# Antibody substitutions against a Butyricimonas plasmid stabilization protein

The target is a plasmid stabilization protein from Butyricimonas: MEVIWTKKAIESFKELAFYLNNSFGKDITASIIGKVTRRVNDLLRNPLLGKEYESSNFLKYEFRFFVINKQTKVFYFIQGEFVYIVLVFDVRQDIRRIHEMLSSIK

The starting antibody Fv, numbered sequentially along each chain: VH: EVQLVESGGGLVKPGGSLRLSCAASGFTFSDYNMHWVRQTPEKRLEWVATINLGGGYTYFPDSVKGRFTISRDNAKNSLYLQMNSLRAEDTAVYYCARLVTFAERFLGEAMGVWGQGTTVTVSS VL: DIVMTQTPLSLSVTPGQPASISCKSSQRSPFEDASNALNWYLQKPGQSPQLLIYYVSNRASGVPDRFSGSGSGTDFTLKISRVEAEDVGVYYCMQRSQFPFTFGGGTKVEIK

Modelled complex:
Amino acid sequence: MEVIWTKKAIESFKELAFYLNNSFGKDITASIIGKVTRRVNDLLRNPLLGKEYESSNFLKYEFRFFVINKQTKVFYFIQGEFVYIVLVFDVRQDIRRIHEMLSSIK
Amino acid sequence: EVQLVESGGGLVKPGGSLRLSCAASGFTFSDYNMHWVRQTPEKRLEWVATINLGGGYTYFPDSVKGRFTISRDNAKNSLYLQMNSLRAEDTAVYYCARLVTFAERFLGEAMGVWGQGTTVTVSS
Amino acid sequence: DIVMTQTPLSLSVTPGQPASISCKSSQRSPFEDASNALNWYLQKPGQSPQLLIYYVSNRASGVPDRFSGSGSGTDFTLKISRVEAEDVGVYYCMQRSQFPFTFGGGTKVEIK
Repeated sequence: MEVIWTKKAIESFKELAFYLNNSFGKDITASIIGKVTRRVNDLLRNPLLGKEYESSNFLKYEFRFFVINKQTKVFYFIQGEFVYIVLVFDVRQDIRRIHEMLSSIK
Repeated sequence: EVQLVESGGGLVKPGGSLRLSCAASGFTFSDYNMHWVRQTPEKRLEWVATINLGGGYTYFPDSVKGRFTISRDNAKNSLYLQMNSLRAEDTAVYYCARLVTFAERFLGEAMGVWGQGTTVTVSS
Repeated sequence: DIVMTQTPLSLSVTPGQPASISCKSSQRSPFEDASNALNWYLQKPGQSPQLLIYYVSNRASGVPDRFSGSGSGTDFTLKISRVEAEDVGVYYCMQRSQFPFTFGGGTKVEIK
């Protein structure tokens, strides 16, 4: 398995890093970013590590996700030899946007 | 300091075999997929092999599939390339590489690390 | 296999002047938002390749901001706003959106 970060994943991860740094400072930001990165690496060993996103039945891909510190969700799907990271999302943002953001993945 | 050091290159006749080694240091080797990339005398870069972090999955281009084998020993921080049935077109400098994932940038870890290379010459 | 075509093959630049290198892929990524798995490398004389740009436009750690990458679909560009003597070498693009991973043929940059 190899990992590919989508455009939306890259953008949302940069937004998260900016938010965390402004809210909690550099040390906490580095800790959370580190946990995200290590868990993404774990997907190379076990791509089914994340939970199934129950609403995937109405979406193009079967999305899975994992949670970091109860606040950060990382969404991905598996296709062929690749794991696609599609969204890094803070649950304190409007949760209704998750489904909209996932539905826009082409 | 993240380092990758290749060894095992040399002169070999067509149809022969060589085993390349790569010693890794300065990072948790078992957390990363590892790659071999070669550079031909014409200076073209060609991806040669990928092995996943656990060693259970390997990937090769058609040009070397069935002739080359990639392996790793995570306890020894070592990556290997077994090259069999060598041909003149396999003549190259062989690099061991850790290719970047996007998020490594935010950890302050090394971004895309290549070794110094080891030269393989296949000649009559 | 995806063929990566670089132009020009070589480039001779007066110090302080801009440079631009094109990389074109023979196919689009099958997943539109993942077309971004394109890297740029510089190989300085006598050295191994080093990463400059990853995912089209992201500079690697320690890479000066005079280097920038852009592009989408099948067309990608590396720009150097002001070429310096240390920028001499061969530049390669690489796609890792699909196996086999493939490199462009290289662009040699020299100082006039």

Every structure and outcome here is predicted by computation, and none is measured at the bench.

## Heavy-chain Thr50 to lysine, light-chain Phe101 to asparagine

Heavy-chain Thr50 grazes target Glu2, while light-chain Phe101 rests against target Glu2 and Phe82. If we put lysine in place of Thr50 and asparagine in place of Phe101, does predicted binding go down?

Yes, it drops, and the start remains the running best. No reliable bound structure emerges, so contacts cannot explain the loss, and neither substitution can be blamed alone.

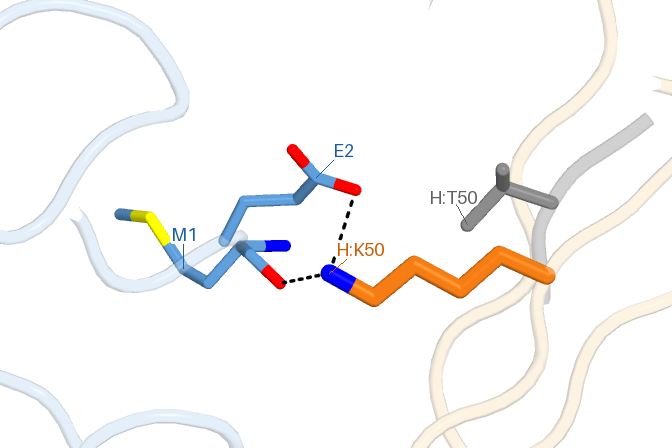
Lysine in place of heavy-chain Thr50 near target Met1 and Glu2, with the old side chain gray, the new one orange and target residues blue. Throughout, dashed lines are the polar contacts of just the one model drawn; only those that persist from model to model count as bonds in the text.

## Light-chain Tyr55 to tryptophan, Arg96 to asparagine

Light-chain Tyr55 lies against target Trp5 and Ile10 and hydrogen-bonds to the Trp5 backbone. Light-chain Arg96 forms a salt bridge with target Glu2. How would binding shift with tryptophan in place of Tyr55 and asparagine in place of Arg96?

It is predicted to weaken greatly. The modelled complex is too uncertain to read, although chemically the pair removes both a hydrogen-bonding hydroxyl and a positive charge.

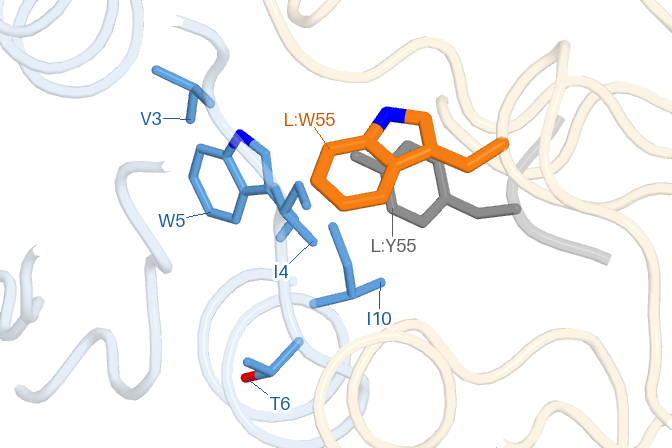
Tryptophan in place of light-chain Tyr55, near target Trp5 and Ile10.

## Light-chain Tyr55 to leucine

Now take leucine in place of light-chain Tyr55 alone, changing only the partner of target Trp5 and Ile10. Stronger binder, weaker binder, or no change?

A much weaker binder is predicted, again without a dependable structure. Leucine is hydrophobic but has neither ring nor hydroxyl, which suggests that this site needs more than a greasy side chain.

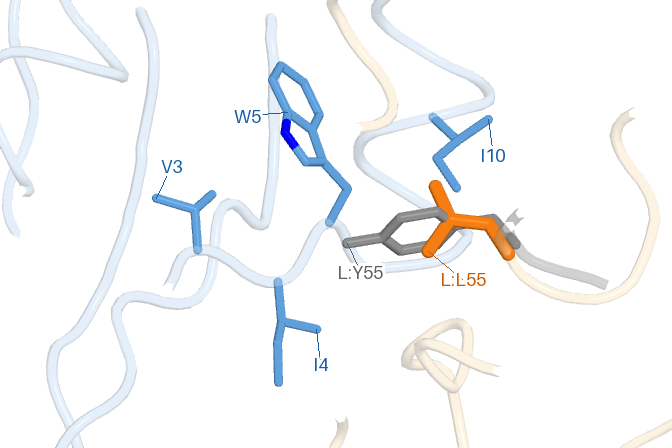
Leucine in place of light-chain Tyr55, near target Trp5 and Ile10.

## Heavy-chain Phe106 to tyrosine

Heavy-chain Phe106, in CDR-H3, sits against target Phe13, Ala17 and Ile33. If we introduce tyrosine in place of Phe106, does predicted binding fall?

No, it rises, and this becomes the running best. The ring keeps target Phe13 and Ile33 but leaves Ala17, and heavy-chain Phe102 loses touch with target Lys14. The added hydroxyl shows no hydrogen bond to the target, so the contacts leave the gain unexplained.

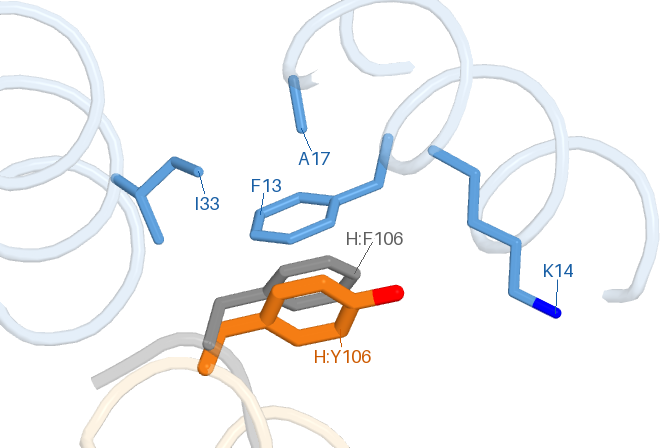
Tyrosine in place of heavy-chain Phe106, near target Phe13, Ala17 and Ile33.

## Heavy-chain Ala103 to leucine, light-chain Phe99 to threonine

Heavy-chain Ala103 touches target Thr37, and light-chain Phe99 covers target Glu2, Glu81 and Phe82. What happens with leucine in place of Ala103 and threonine in place of Phe99?

Modelled binding weakens sharply. Leucine keeps Thr37 and adds target Trp5 and Phe13, but threonine only brushes Phe82, and light-chain Arg96 loses a hydrogen bond to the target's Val3 backbone. The missing ring or crowding by leucine could be responsible, and this round cannot separate them.

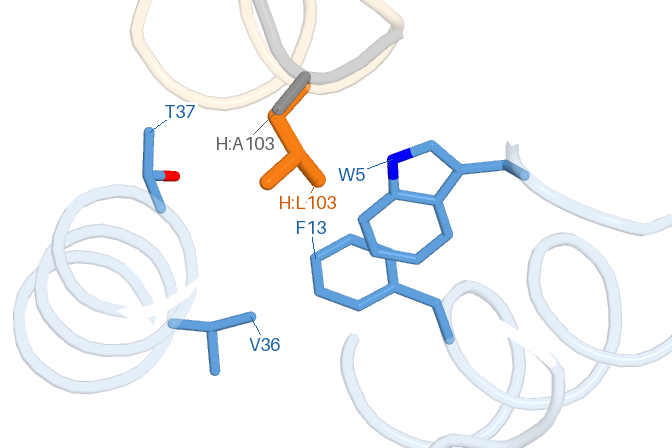
Leucine in place of heavy-chain Ala103, near target Trp5, Phe13 and Thr37.

## Light-chain Phe31 to valine

Light-chain Phe31, in CDR-L1, meets an aromatic patch of target Tyr61, Phe77 and Tyr84. Where does valine in place of Phe31 belong: stronger, weaker or unchanged?

Stronger, by prediction, so valine joins heavy-chain Tyr106 in the running best. It reaches the same aromatic residues, while heavy-chain Asn33 settles against target Glu2 and light-chain Asp33 against target Lys106. A compact hydrophobic group may let its neighbors seat more closely.

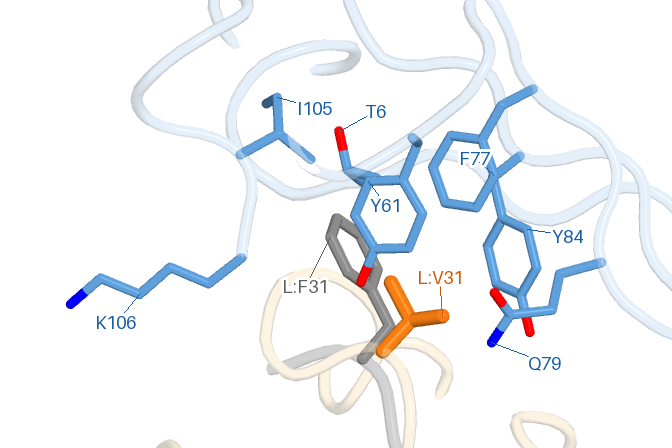
Valine in place of light-chain Phe31, near target Tyr61, Phe77 and Tyr84.

## Light-chain Asn58 to glutamate

Light-chain Asn58, in CDR-L2, hydrogen-bonds to target Lys14. With glutamate in place of Asn58, does computed binding go down?

No, it holds about steady, and the running best keeps asparagine. Glutamate forms a salt bridge with Lys14, while heavy-chain Asn33 loses its packing against target Glu2. The charge pair may gain little over the hydrogen bond because charged groups are costly to pull from water.

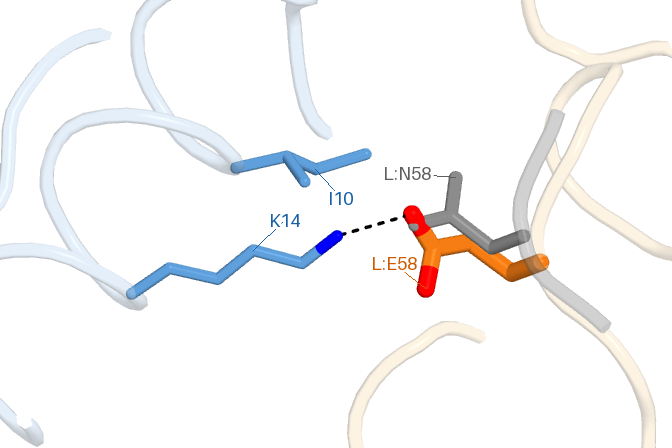
Glutamate in place of light-chain Asn58, near target Ile10 and Lys14.

## Light-chain Val31 to threonine

Light-chain Val31 nestles against target Tyr61, Phe77 and Tyr84. How would binding respond to the similarly shaped threonine in place of Val31?

It is expected to weaken greatly. Threonine touches target Tyr61 and Lys106 but gives up Phe77 and Tyr84, and light-chain Asp33 loses its hold on Lys106. Since a hydroxyl replaces a methyl with little change in size, polarity is the likely problem.

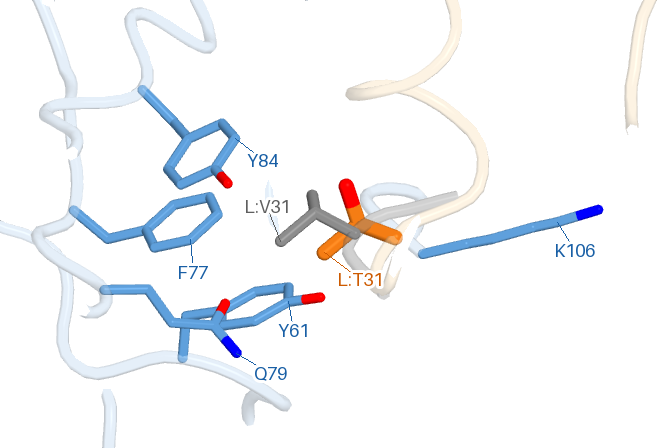
Threonine in place of light-chain Val31, near target Tyr61, Phe77, Tyr84 and Lys106.

## Heavy-chain Asn33 to leucine

Heavy-chain Asn33, in CDR-H1, leans on target Glu2 and hydrogen-bonds to both it and the Met1 backbone. Does leucine in place of Asn33 make a stronger binder, a weaker one, or neither?

A weaker one, in the prediction. Leucine contacts target Glu2 and Leu44, and heavy-chain Thr101 parts from target Val3. The new packing apparently cannot repay the lost hydrogen bonds.

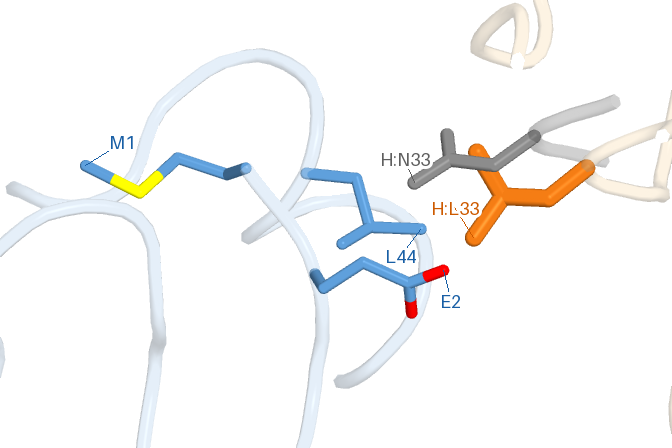
Leucine in place of heavy-chain Asn33, near target Met1, Glu2 and Leu44.

## Heavy-chain Phe102 to methionine

Heavy-chain Phe102, in CDR-H3, lies among target Trp5, Ile10 and Phe13. If we put methionine in place of Phe102, does predicted binding drop?

Yes, it does. Methionine keeps Trp5 and Ile10 but misses Phe13. Heavy-chain Thr101 and Leu107 lose target Val3 and Thr37 respectively, and light-chain Asp33 shifts its contacts toward target Lys7 and Lys8. A flat, rigid ring probably fills this site and braces the loop better than a flexible chain.

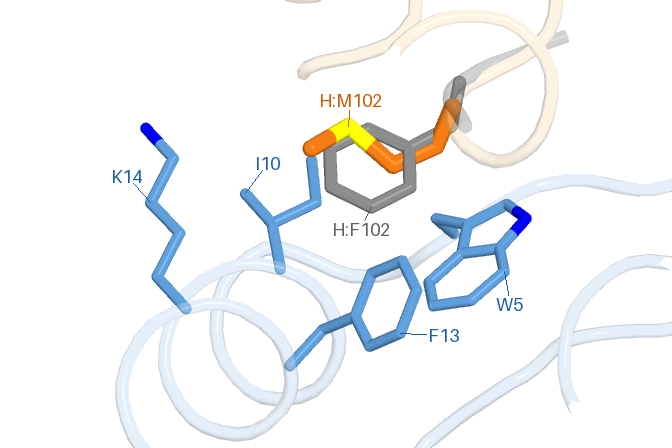
Methionine in place of heavy-chain Phe102, near target Trp5, Ile10 and Phe13.

## Heavy-chain Asn33 to arginine

Return to heavy-chain Asn33 and its hydrogen bonds to target Met1 and Glu2. Which way would binding move with arginine in place of Asn33?

Predicted binding falls steeply. Arginine makes a salt bridge with Glu2 and touches target Leu44, but the Met1 bond disappears. So do the contacts of heavy-chain Ser30 with target Arg45, heavy-chain Thr101 with target Val3, and the packing of light-chain Asp33 against target Lys106. The long side chain seems to unsettle the wider interface despite its complementary charge.

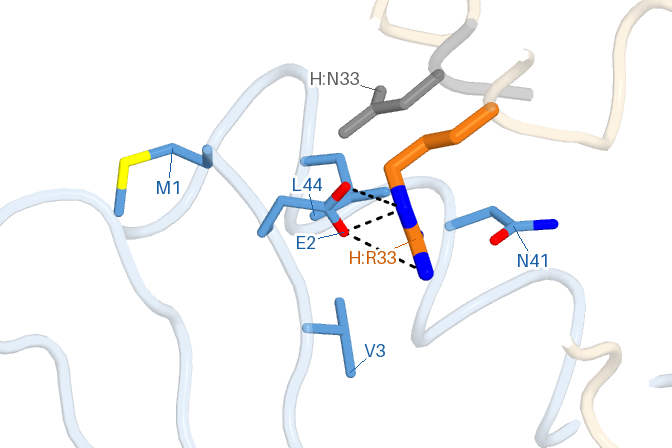
Arginine in place of heavy-chain Asn33, near target Met1, Glu2 and Leu44.

## Heavy-chain Asn33 to threonine, light-chain Phe101 to isoleucine

Heavy-chain Asn33 bonds to target Met1 and Glu2, and light-chain Phe101 presses on target Glu2 and Phe82. How would you sort threonine in place of Asn33 plus isoleucine in place of Phe101: stronger, weaker or unchanged?

Weaker, as modelled. Threonine touches Glu2 without either hydrogen bond, isoleucine makes no lasting target contact, and heavy-chain Thr101 loses target Val3. Either substitution could account for the decline.

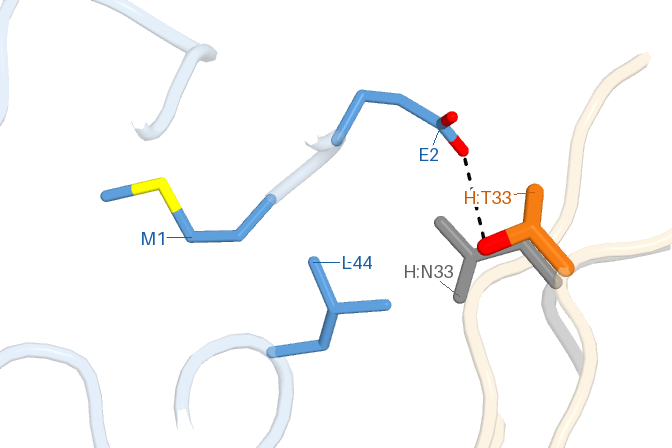
Threonine in place of heavy-chain Asn33, near target Met1, Glu2 and Leu44.

## Light-chain Ser97 and Phe101 to tyrosine

In CDR-L3, light-chain Ser97 skims target Ile4, Phe82 and Tyr84, while light-chain Phe101 rests on target Glu2 and Phe82. With tyrosine in place of each, does predicted binding go down?

No, it goes up, and both enter the running best. Tyr101 keeps the ring's contacts and adds a hydrogen bond to Glu2, whereas Tyr97 only grazes Ile4 and Phe82. Light-chain Asp33 trades a hydrogen bond to target Lys106 for packing against Lys7, and some heavy-chain packing on target Glu2 and Val3 lapses. The new bond to Glu2 is a plausible cause, but neither substitution is tested alone.

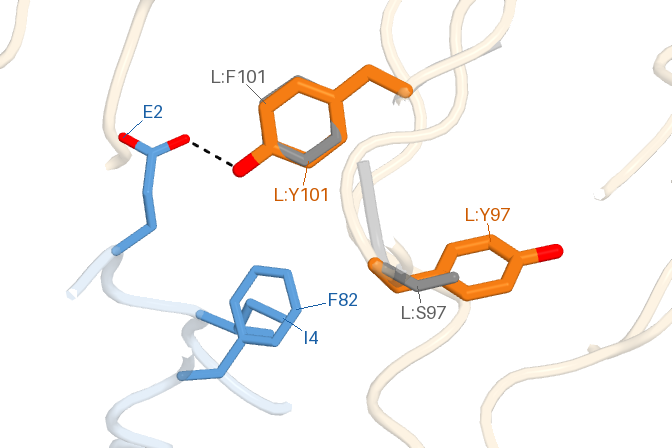
Tyrosines in place of light-chain Ser97 and Phe101, near target Glu2, Ile4 and Phe82.

## Light-chain Ala34 to aspartate

Light-chain Ala34, in CDR-L1, tucks against target Tyr84. How would binding change with aspartate in place of Ala34?

It is predicted to weaken, so alanine stays. Aspartate finds no stable partner on the target. Light-chain Phe99 gains contact with target Glu2, but target Lys7 loses its backbone hydrogen bond with light-chain Asp33 and its contact with light-chain Asn36. A charge beside the aromatic patch probably disturbs the loop.

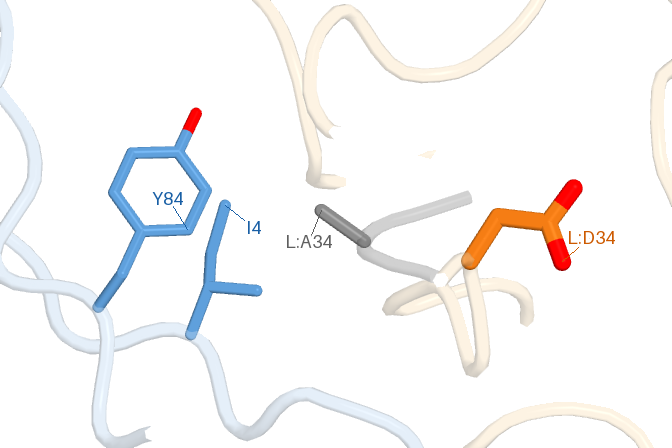
Aspartate in place of light-chain Ala34, near target Ile4 and Tyr84.

## The overall best and what the target wants

The best design carries heavy-chain Tyr106 with light-chain Val31, Tyr97 and Tyr101. It is predicted to bind far better than the start, with a confidently modelled interface.

Its sequence: VH: EVQLVESGGGLVKPGGSLRLSCAASGFTFSDYNMHWVRQTPEKRLEWVATINLGGGYTYFPDSVKGRFTISRDNAKNSLYLQMNSLRAEDTAVYYCARLVTFAERYLGEAMGVWGQGTTVTVSS VL: DIVMTQTPLSLSVTPGQPASISCKSSQRSPVEDASNALNWYLQKPGQSPQLLIYYVSNRASGVPDRFSGSGSGTDFTLKISRVEAEDVGVYYCMQRYQFPYTFGGGTKVEIK

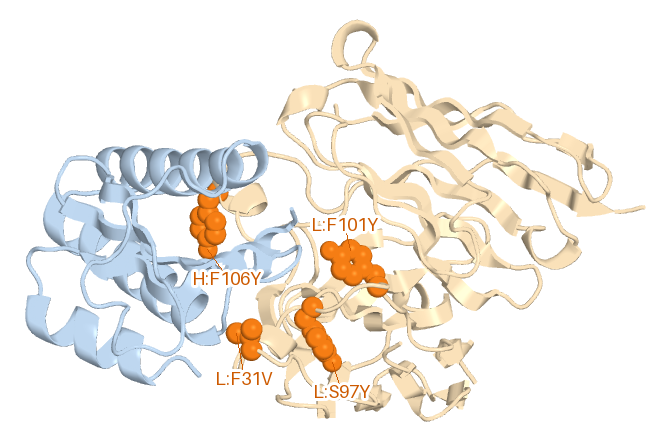
The whole final complex, with the target pale blue, the binder pale orange and side chains that differ from the start as orange spheres.

Around target Met1 and Glu2, the predictions favor well-fitted polar partners: asparagine at heavy-chain 33, arginine at light-chain 96 and tyrosine at light-chain 101, with light-chain Phe99 covering target Glu81 and Phe82. The evidence for those light-chain positions comes only from paired substitutions.

Across target Trp5, Ile10, Phe13 and Ile33, they favor the aromatic rings of light-chain Tyr55 and heavy-chain Phe102 and Tyr106. Against target Phe77 and Tyr84, they prefer small nonpolar side chains, namely light-chain Val31 and Ala34.

They argue against polarity at those small positions, against leucine or arginine at heavy-chain 33, and against removing the rings at light-chain 55 or heavy-chain 102. A new salt bridge alone brings no predicted gain at either target Glu2 or Lys14.